# Designing an antibody Fv against acetolactate synthase small subunit

The target is the acetolactate synthase small subunit from a Methanophagales archaeon.

Target sequence (possibly a single domain): MTVAIKGTESELEKVRKQISNLIEVVKVVDLMQEEPIIRDLSLLKVHVKDSKARSEVMQLAESYSAKIVDATLDSVTLELTEEPKRIDRFVDLMKHFGLKQLFRTGITAIGTASGTDK

Starting heavy (HC) and light (LC) variable domains, each numbered sequentially: VH: QVQLQESGPGLVKPSETLSVTCTVSGGSINDFDYSWGWIRQPPGKGLEWIGSIFDSGIANYNPSLKSRVTISVDTSKNQFSLKLSSVTAADTAVYYCARFHLETESGNRYDFDGYIDHWGQGTLVTVSS VL: DIQMTQSPSTLSASVGDSVTITCRASQSDDSSFAWYQQKPGKAPKLLIYKASTLESGVPSRFSGSGSGTEFTLTISSLQPDDFATYYCQQDDGNVWTFGQGTKLEIK

Structure prediction before any mutation:
């Protein structure tokens, strides 16, 4: 399970200790100390009003390396797996082109600190 | 505390262009979560959406008015404007400027539902010779 | 184009009554729906967005529901201040559409 928490280092240490005391928790890892790779998966449904809007949405999707996973005459469904910030920016752009639905799975992350030890 | 104020001539001659400007105060027009636009209401009648524009310049128009409508934004003045060409007496109405909100994401699933969270006071524009 | 049919056009009721106003959309575009109240000489005021979420400061006697093509505004225990005109609104991501309005009058 990956949990995202904001706060000072002292506040985060308190939260980490509280989580570690739960019977069901075996180990807690602070991924931010491990230079993590962070990803989130998003699905977006965009209602495109005409062929110009459709073309612009597809060009923006290509520049973000988003996949077109469904298309109809008046809608495009996109998949984007990226850092949360890049997804946020893509969502902001799609709001201007008729974004109607968004689903995000939430972040997943893996540490890279083993590479730096060597 | 966003406030919207319409300004412009209250009288327009037939066949000319109706022009209204909305000045935004208490907030910035530069926000991806909002679009800015116009609704009109002929005296004693219902509300009709005219169109809206984002700070990016992307605009949407009521199909029934699209051929005569231009909405523009001036982010440096924190203003947006309506122009409606070739007016007739049928275009006599109270013109409201408005802020159109797109729902901000919350949680894992979100439907983007547009609604109007702020309205100007409205300005009557009469089309008369 | 989405067309909105709001009913009834006029509704007469007494203080303390409960009333329901209905909007029907010509197409199903998800629950993208809002309700507005307008008093004479004033700009409309947002009551409900996302079909059922009350705007801040709106009394809890107002409620909204519905999905697909049919949406309702219910006002329970009417107060004198509630006699006004009500409009529904939907957007398809590009085009915004209002219902024709319902005038709520004191009986």
């Amino acid at each position: 399970m990956t949990v995202a928490i904001k706060g000072t280092e002292s506040e985060l240490e308190k939260v980490r200790k509280q989580i570690s005391n739960l019977i069901e928790v075996v180990k807690v890892v602070d991924l931010m100390q491990e230079e993590p790779i962070i990803r989130d998966l998003s699905l977006l449904k965009v209602h495109v009003k005409d062929s110009k809007a459709r073309s612009e949405v597809m060009q923006l999707a290509e520049s973000y390396s988003a996949k077109i996973v469904d298309a109809t005459l008046d809608s495009v469904t996109l998949e984007l797996t990226e850092e949360p910030k890049r997804i946020d920016r893509f969502v902001d752009l799609m709001k201007h082109f008729g974004l109607k639905q968004l689903f995000r799975t939430g972040i997943t992350a893996i540490g890279t600190a083993s590479g730096t030890d060597k | 505390q966003v406030q919207l104020q319409e300004s412009g001539p209250g009288l327009v001659k037939p066949s000319e262009t109706l022009s209204v400007t909305c000045t935004v105060s208490g907030g910035s027009i530069n926000d991806f979560d909002y679009s800015w636009g116009w609704i009109r209401q002929p005296p004693g009648k219902g509300l009709e959406w005219i169109g809206s524009i984002f700070d990016s310049g992307i605009a949407n128009y009521n199909p029934s008015l699209k051929s005569r409508v231009t909405i523009s934004v001036d982010t440096s003045k924190n203003q947006f404007s309506l122009k409606l060409s070739s007016v007739t007496a049928a275009d006599t109405a109270v013109y409201y400027c408005a802020r159109f909100h797109l729902e901000t994401e919350s949680g894992n699933r979100y439907d983007f539902d547009g609604y109007i969270d702020h309205w100007g006071q409205g300005t009557l524009v009469t089309v008369s010779s | 184009d989405i067309q909105m049919t709001q009913s009834p056009s006029t509704l007469s009721a007494s203080v303390g009554d409960s009333v329901t106003i209905t909007c029907r959309a010509s197409q199903s575009d998800d629950s993208s729906f809002a309700w507005y109240q307008q008093k004479p000489g004033k700009a409309p005021k947002l009551l409900i967005y996302k079909a059922s979420t009350l705007e801040s400061g709106v009394p809890s006697r107002f409620s909204g529901s519905g999905s697909g093509t049919e949406f309702t505004l219910t006002i329970s225990s009417l107060q004198p201040d509630d006699f006004a005109t009500y409009y529904c609104q939907q957007d398809d991501g590009n085009v915004w559409t209002f219902g024709q309005g319902t005038k709520l009058e004191i009986k």

Every structure described here, and every gain, loss or tie, comes from computation rather than measurement.

## Step 1: HC I58L

HC I58, in CDR-H2, rests against target F97. What happens when it becomes leucine?

Prediction: The design ranks about the same. Leucine keeps target F97 and also reaches H96, suggesting that either hydrophobic shape fits. The starting design remains the template, the best so far on which each step builds.

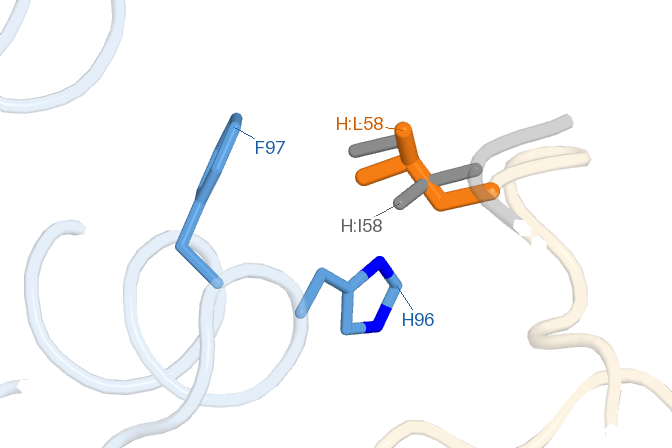
HC I58L with target H96 and F97, showing the old side chain in gray, the new one in orange and target residues in blue. These views use one predicted model apiece and draw its polar contacts as dashes; the description keeps to bonds found in a majority of the models.

## Step 2: HC N60E and E105Y

HC N60 hydrogen-bonds to target K49, while HC E105 in CDR-H3 has no steady partner. How do glutamate at 60 and tyrosine at 105 fare?

Prediction: The pair ranks far worse, and no reliable pose emerges. Glutamate near a lysine might look attractive, but any benefit is outweighed, and either replacement could be responsible.

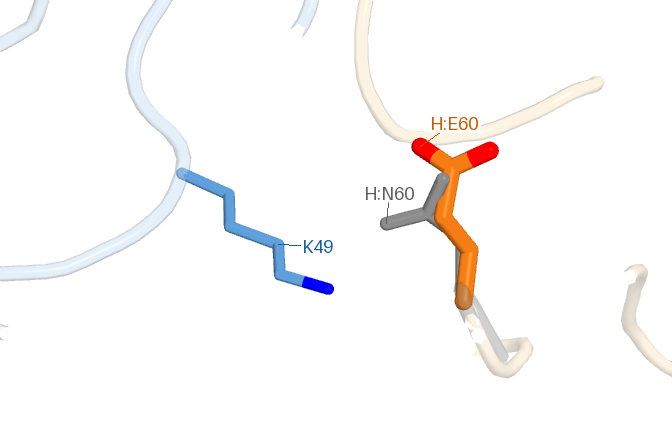
HC N60E with target K49, the variant overlaid on the template's pose.

## Step 3: HC Y110P

The backbone of HC Y110, in CDR-H3, hydrogen-bonds to that of L102 in a target strand. What does proline do here?

Prediction: Modelled binding is far weaker, and the antibody cannot be placed with confidence. Proline lacks a backbone NH and restricts the chain's shape, which probably disrupts pairing with the strand.

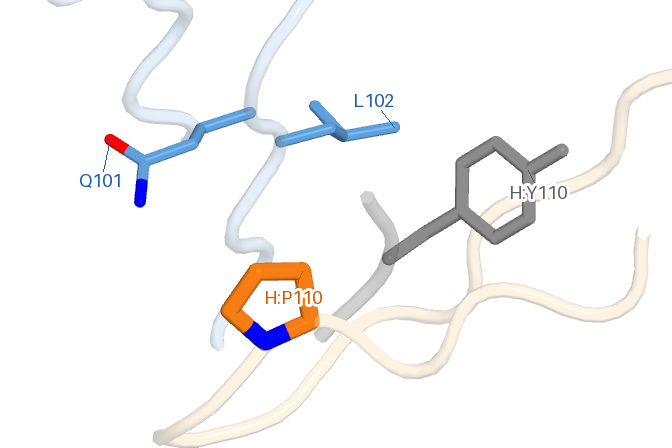
HC Y110P with target Q101 and L102.

## Step 4: HC E105G and F112Y

HC E105 makes no lasting contact, whereas HC F112 lies against target K95, L99, K100, Q101 and L102 and bonds to K100 through its backbone. What follows from glycine at 105 and tyrosine at 112?

Prediction: The design ranks better and becomes the template. HC Y112 touches only target K100, keeping the backbone pairing, while HC Y110 takes up packing on target L99, K100 and Q101. Hydrogen bonds from the LC to target H47 and K100 are lost. Glycine's flexibility or tyrosine's hydroxyl may let the loop resettle, but their effects cannot be separated.

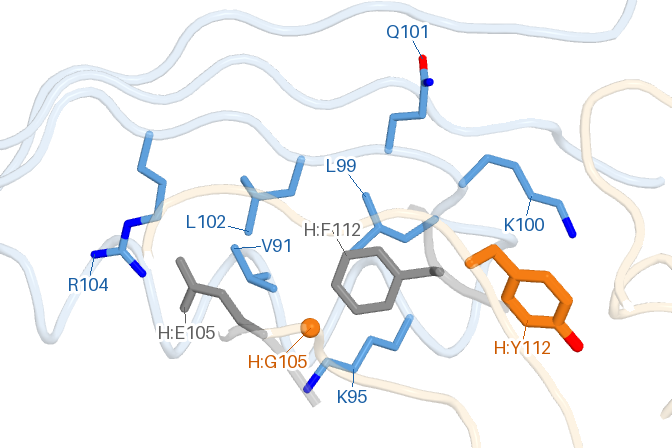
HC F112Y and E105G with target V91, K95, L99, K100, Q101, L102 and R104.

## Step 5: HC R109S and Y110M

HC R109 leans on target F103, and HC Y110 now covers target L99 through L102. What if they become serine and methionine?

Prediction: Expected binding is much weaker, with no dependable pose. Serine has little of arginine's reach and methionine has no flat ring, so either could remove packing that supports the strand pairing.

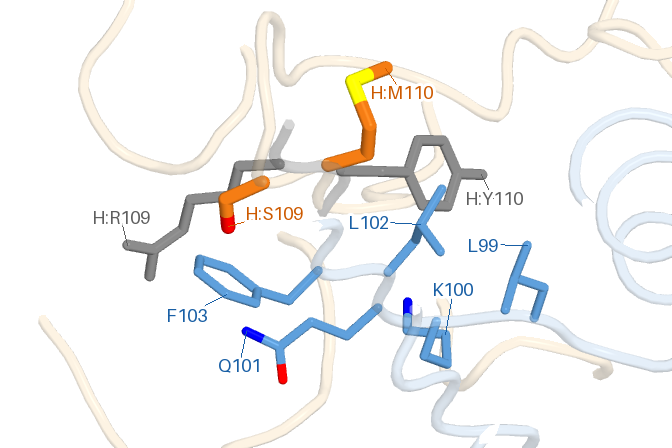
HC Y110M and R109S with target L99, K100, Q101, L102 and F103.

## Step 6: HC E103F

HC E103, in CDR-H3, has no steady contact with the target. How does phenylalanine compare?

Prediction: It ranks far better and is carried into the template. The ring packs against target K95 and L99, probably giving the lysine's hydrocarbon stem and the leucine a nonpolar partner that glutamate could not provide.

The pose also shifts. HC F32 leaves target D92 and H96 for V91 and K95, adding a backbone hydrogen bond to that lysine. The design improves even though HC D33 loses its salt bridge to target K95.

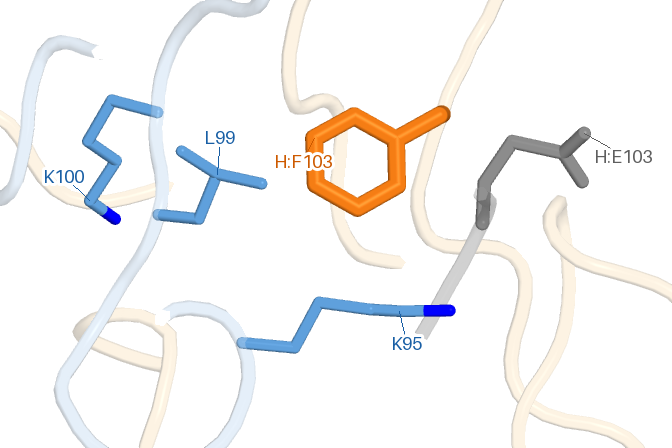
HC E103F with target K95, L99 and K100.

## Step 7: HC F32K and I58S

HC F32, in CDR-H1, touches target V91, K95 and L102, while HC I58 now meets target L93 and H96. What do lysine at 32 and serine at 58 bring?

Prediction: Computed binding is far weaker. In a shifted pose, HC K32 lies against target D92 and HC S58 only grazes target H96. Target K95 loses HC F54 and trades its salt bridge with HC D55 for one with HC D33. Reduced hydrophobic cover on the target helix is a likely cause, though each replacement's share is unknown.

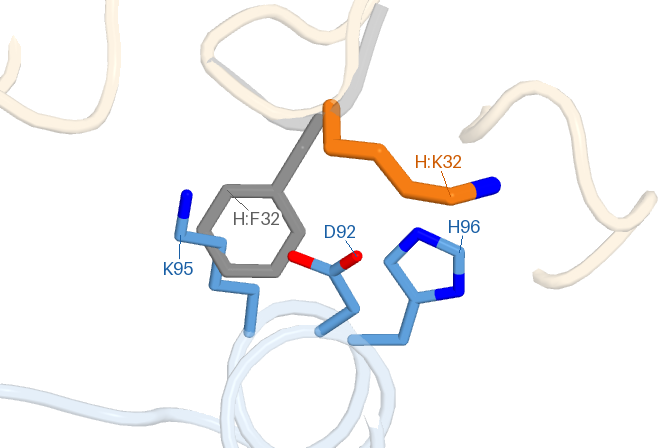
HC F32K with target D92, K95 and H96, the template overlaid on the new pose.

## Step 8: HC G107N

HC G107 sits in CDR-H3 without a regular target partner. What is the effect of asparagine?

Prediction: The variant ranks far worse. Asparagine merely brushes target R104, while the pose moves and HC F32 loses target V91 and K95. The loop may need a bend that glycine adopts more easily.

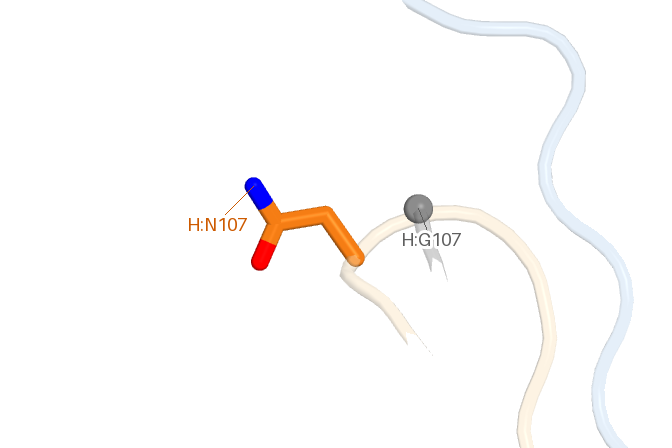
HC G107N, with the template overlaid on the new pose.

## Step 9: HC D55Q

HC D55, in CDR-H2, forms a salt bridge with target K95 but also sits near the like charge of target D92. How does neutral glutamine fare?

Prediction: Modelled binding is weaker. Glutamine makes only glancing contact with target H96, and HC F32 slides back to target D92 and H96. The salt bridge seems to be worth more than relief from the repulsion, perhaps because it helps hold the pose.

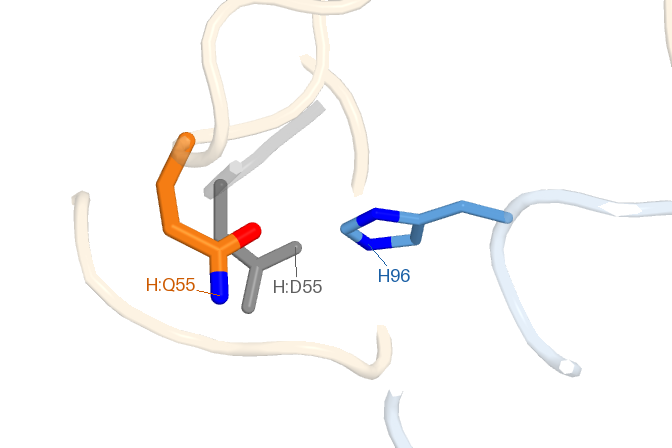
HC D55Q with target H96, the template overlaid on the new pose.

## Step 10: HC N60D and F103Q

HC N60 now hydrogen-bonds to target H96, and HC F103 rests on target K95 and L99. What happens with aspartate at 60 and glutamine at 103?

Prediction: Together they rank far worse, leaving the pose uncertain. Losing the ring gained in step 6 is a plausible cause, but aspartate also removes asparagine's side-chain hydrogen-bond donor.

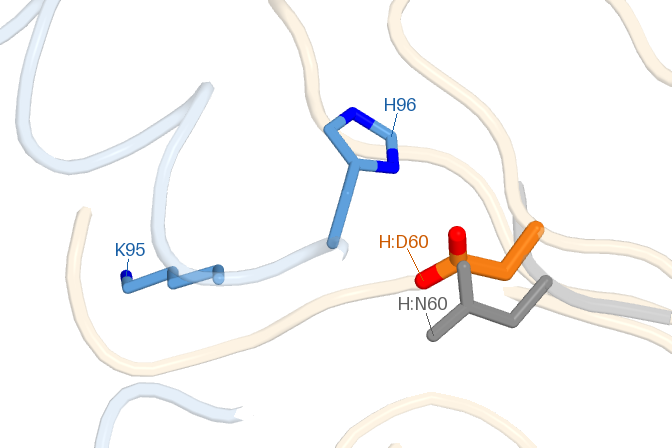
HC N60D with target K95 and H96.

## Step 11: LC D91S

LC D91, in CDR-L3, began with a salt bridge to target K100 but has no steady target contact in the template. What does serine change?

Prediction: Expected binding becomes much weaker. Serine finds no target partner either, yet the pose shifts and HC F32 leaves target V91 and K95. Direct contacts do not explain this; the aspartate may support the antibody's own loops.

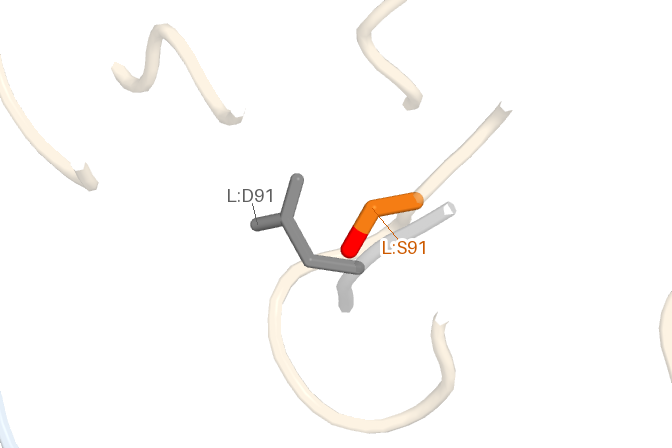
A close-up of LC D91S.

## Step 12: HC F54R

HC F54, in CDR-H2, presses against target K95 and H96. What if arginine takes its place?

Prediction: The replacement ranks far worse. Arginine touches target K95 and hydrogen-bonds to its backbone, but gives up H96. The HC D55 salt bridge also disappears, as does HC I58's contact with target L93. A positive charge probably suits this spot beside a lysine less well than an aromatic ring.

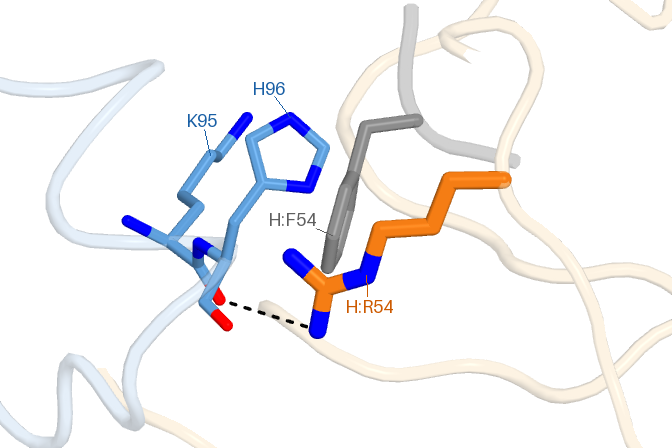
HC F54R with target K95 and H96.

## Step 13: HC F103N and Y112F

HC F103 contacts target K95 and L99, and HC Y112 pairs with target K100. How does asparagine at 103 combine with a return to phenylalanine at 112?

Prediction: Computed binding is far weaker, and no convincing pose is found. As in step 10, a polar amide displaces the ring at HC 103, making that the likelier cause, although the lost hydroxyl at HC 112 may contribute.

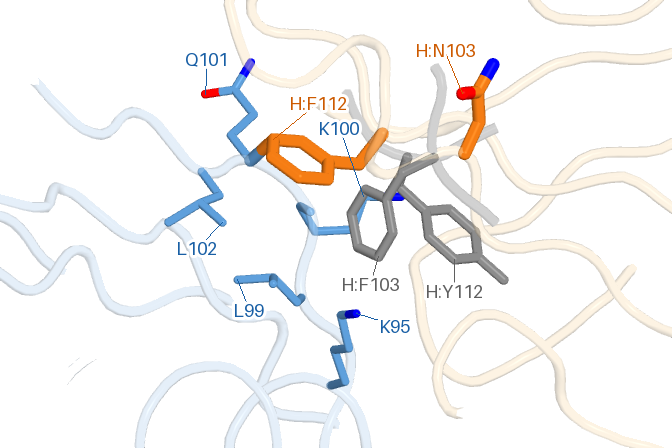
HC Y112F and F103N with target K95, L99, K100, Q101 and L102.

## Step 14: HC N108G

HC N108, in CDR-H3, lies against target R104, and their backbones share a hydrogen bond. What happens with glycine?

Prediction: Modelled binding is stronger, and this design becomes the template. The backbone bond survives without the packing, while LC D92 gains contact with target H47 and LC N94 hydrogen-bonds to target K49. Glycine may let the loop meet the strand with less strain.

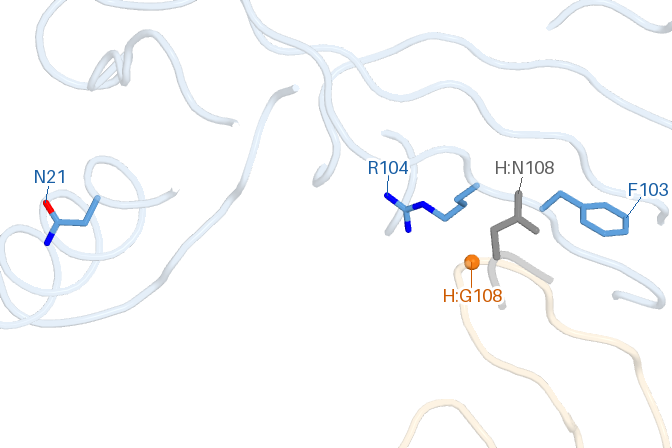
HC N108G with target N21, F103 and R104.

## Step 15: HC F32V and G108S

HC F32 spans target V91, K95 and L102, and HC G108 bonds to the backbone of target R104. What do valine at 32 and serine at 108 do?

Prediction: This combination ranks far worse. Serine keeps the backbone bond and adds packing on target R104, but valine reaches only target K95, which loses both HC F54 and HC D55. Valine may be too short to bridge helix and strand, or serine may stiffen the loop.

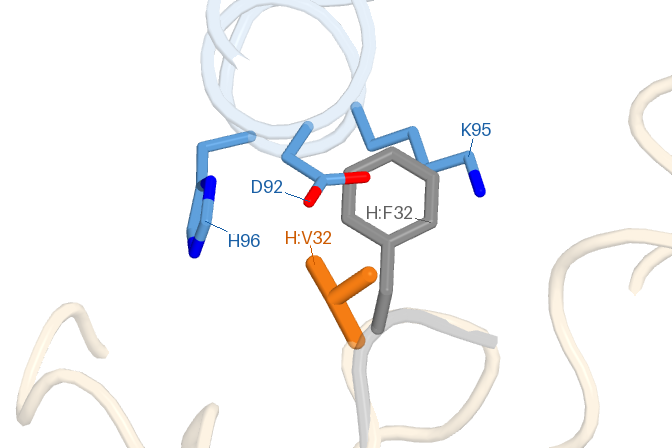
HC F32V with target D92, K95 and H96, the template overlaid on the new pose.

## Step 16: HC F54E and Y112D

HC F54 sits on target K95 and H96, and HC Y112 on target K100. How do acidic side chains fare beside these lysines?

Prediction: Expected binding is far weaker, with no trustworthy pose. Both replacements remove an aromatic surface, and possible charge attraction apparently does not compensate. Neither is tested alone.

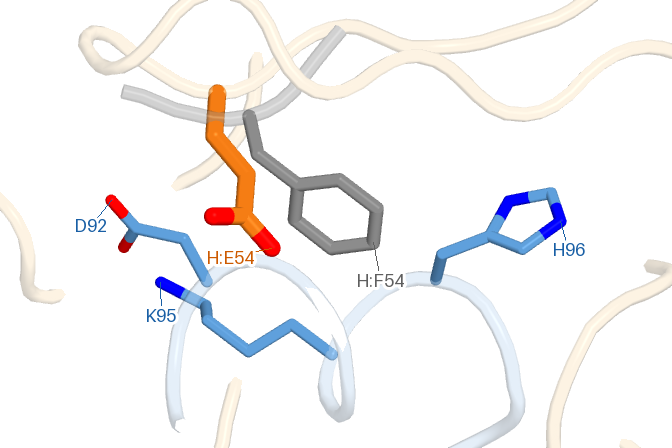
HC F54E with target D92, K95 and H96, the variant overlaid on the template's pose.

## Step 17: HC Y110V and LC D92Q

HC Y110 packs and pairs with target L102, while LC D92 touches target H47 and bonds through its backbone to target K100. What comes of valine and glutamine, respectively?

Prediction: The design ranks far worse. Valine keeps both interactions with target L102, but glutamine has no steady contact, and a shift in pose takes HC F32 off target V91 and K95. The lost LC contacts or the missing tyrosine ring could be responsible.

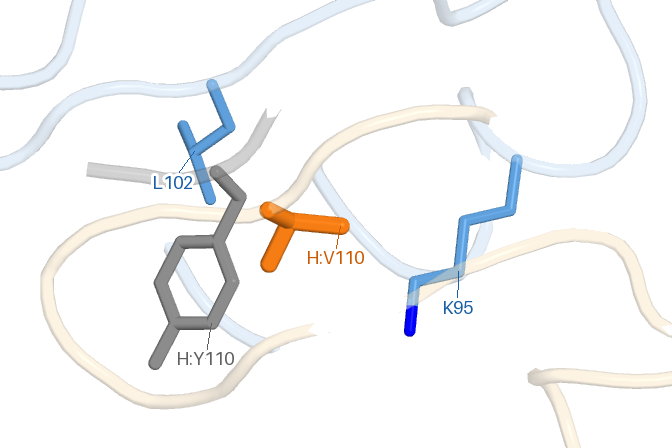
HC Y110V with target K95 and L102.

## The resulting design: HC E103F, E105G, N108G and F112Y

The template from step 14 is the best overall. It ranks far better than the start, and its interface is predicted with confidence.

Final sequences: VH: QVQLQESGPGLVKPSETLSVTCTVSGGSINDFDYSWGWIRQPPGKGLEWIGSIFDSGIANYNPSLKSRVTISVDTSKNQFSLKLSSVTAADTAVYYCARFHLFTGSGGRYDYDGYIDHWGQGTLVTVSS VL: DIQMTQSPSTLSASVGDSVTITCRASQSDDSSFAWYQQKPGKAPKLLIYKASTLESGVPSRFSGSGSGTEFTLTISSLQPDDFATYYCQQDDGNVWTFGQGTKLEIK

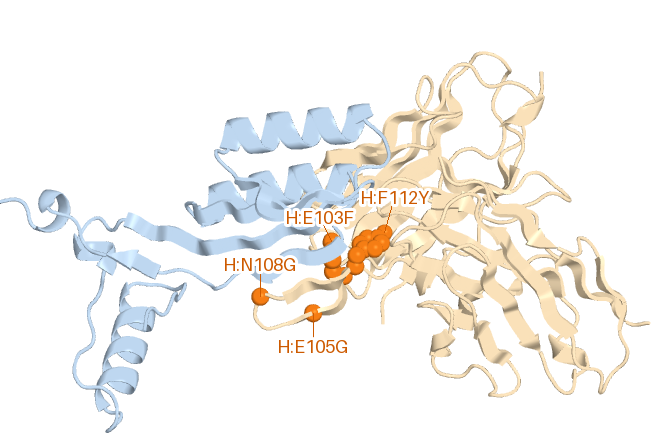
The final complex, with the target in pale blue, the binder in pale orange and side chains that differ from the start as orange spheres.

## What does this target want from a binder?

The predictions favor hydrophobic cover around the target helix bearing K95 and H96: phenylalanine at HC 32, 54 and 103, and an aliphatic residue at HC 58. Single replacements support the rings at HC 54 and 103, while the case for HC 32 rests on paired ones. Aspartate at HC 55 supplies a salt bridge to target K95, and asparagine at HC 60 hydrogen-bonds to target H96.

Along the target strand, they favor backbone pairing of HC 108, 110 and 112 with target R104, L102 and K100, respectively. Glycine suits HC 108. The best design has tyrosines at HC 110 and 112, arginine at HC 109 against target F103, and glycine at HC 105, though the individual worth of these side chains is less certain. LC D92 and N94 extend the interface to target H47 and K49.

The predictions argue against proline in the paired stretch and against exchanging interface rings for charged or small side chains. They also favor keeping HC G107 and LC D91, which have no steady target contact but appear to help maintain the pose.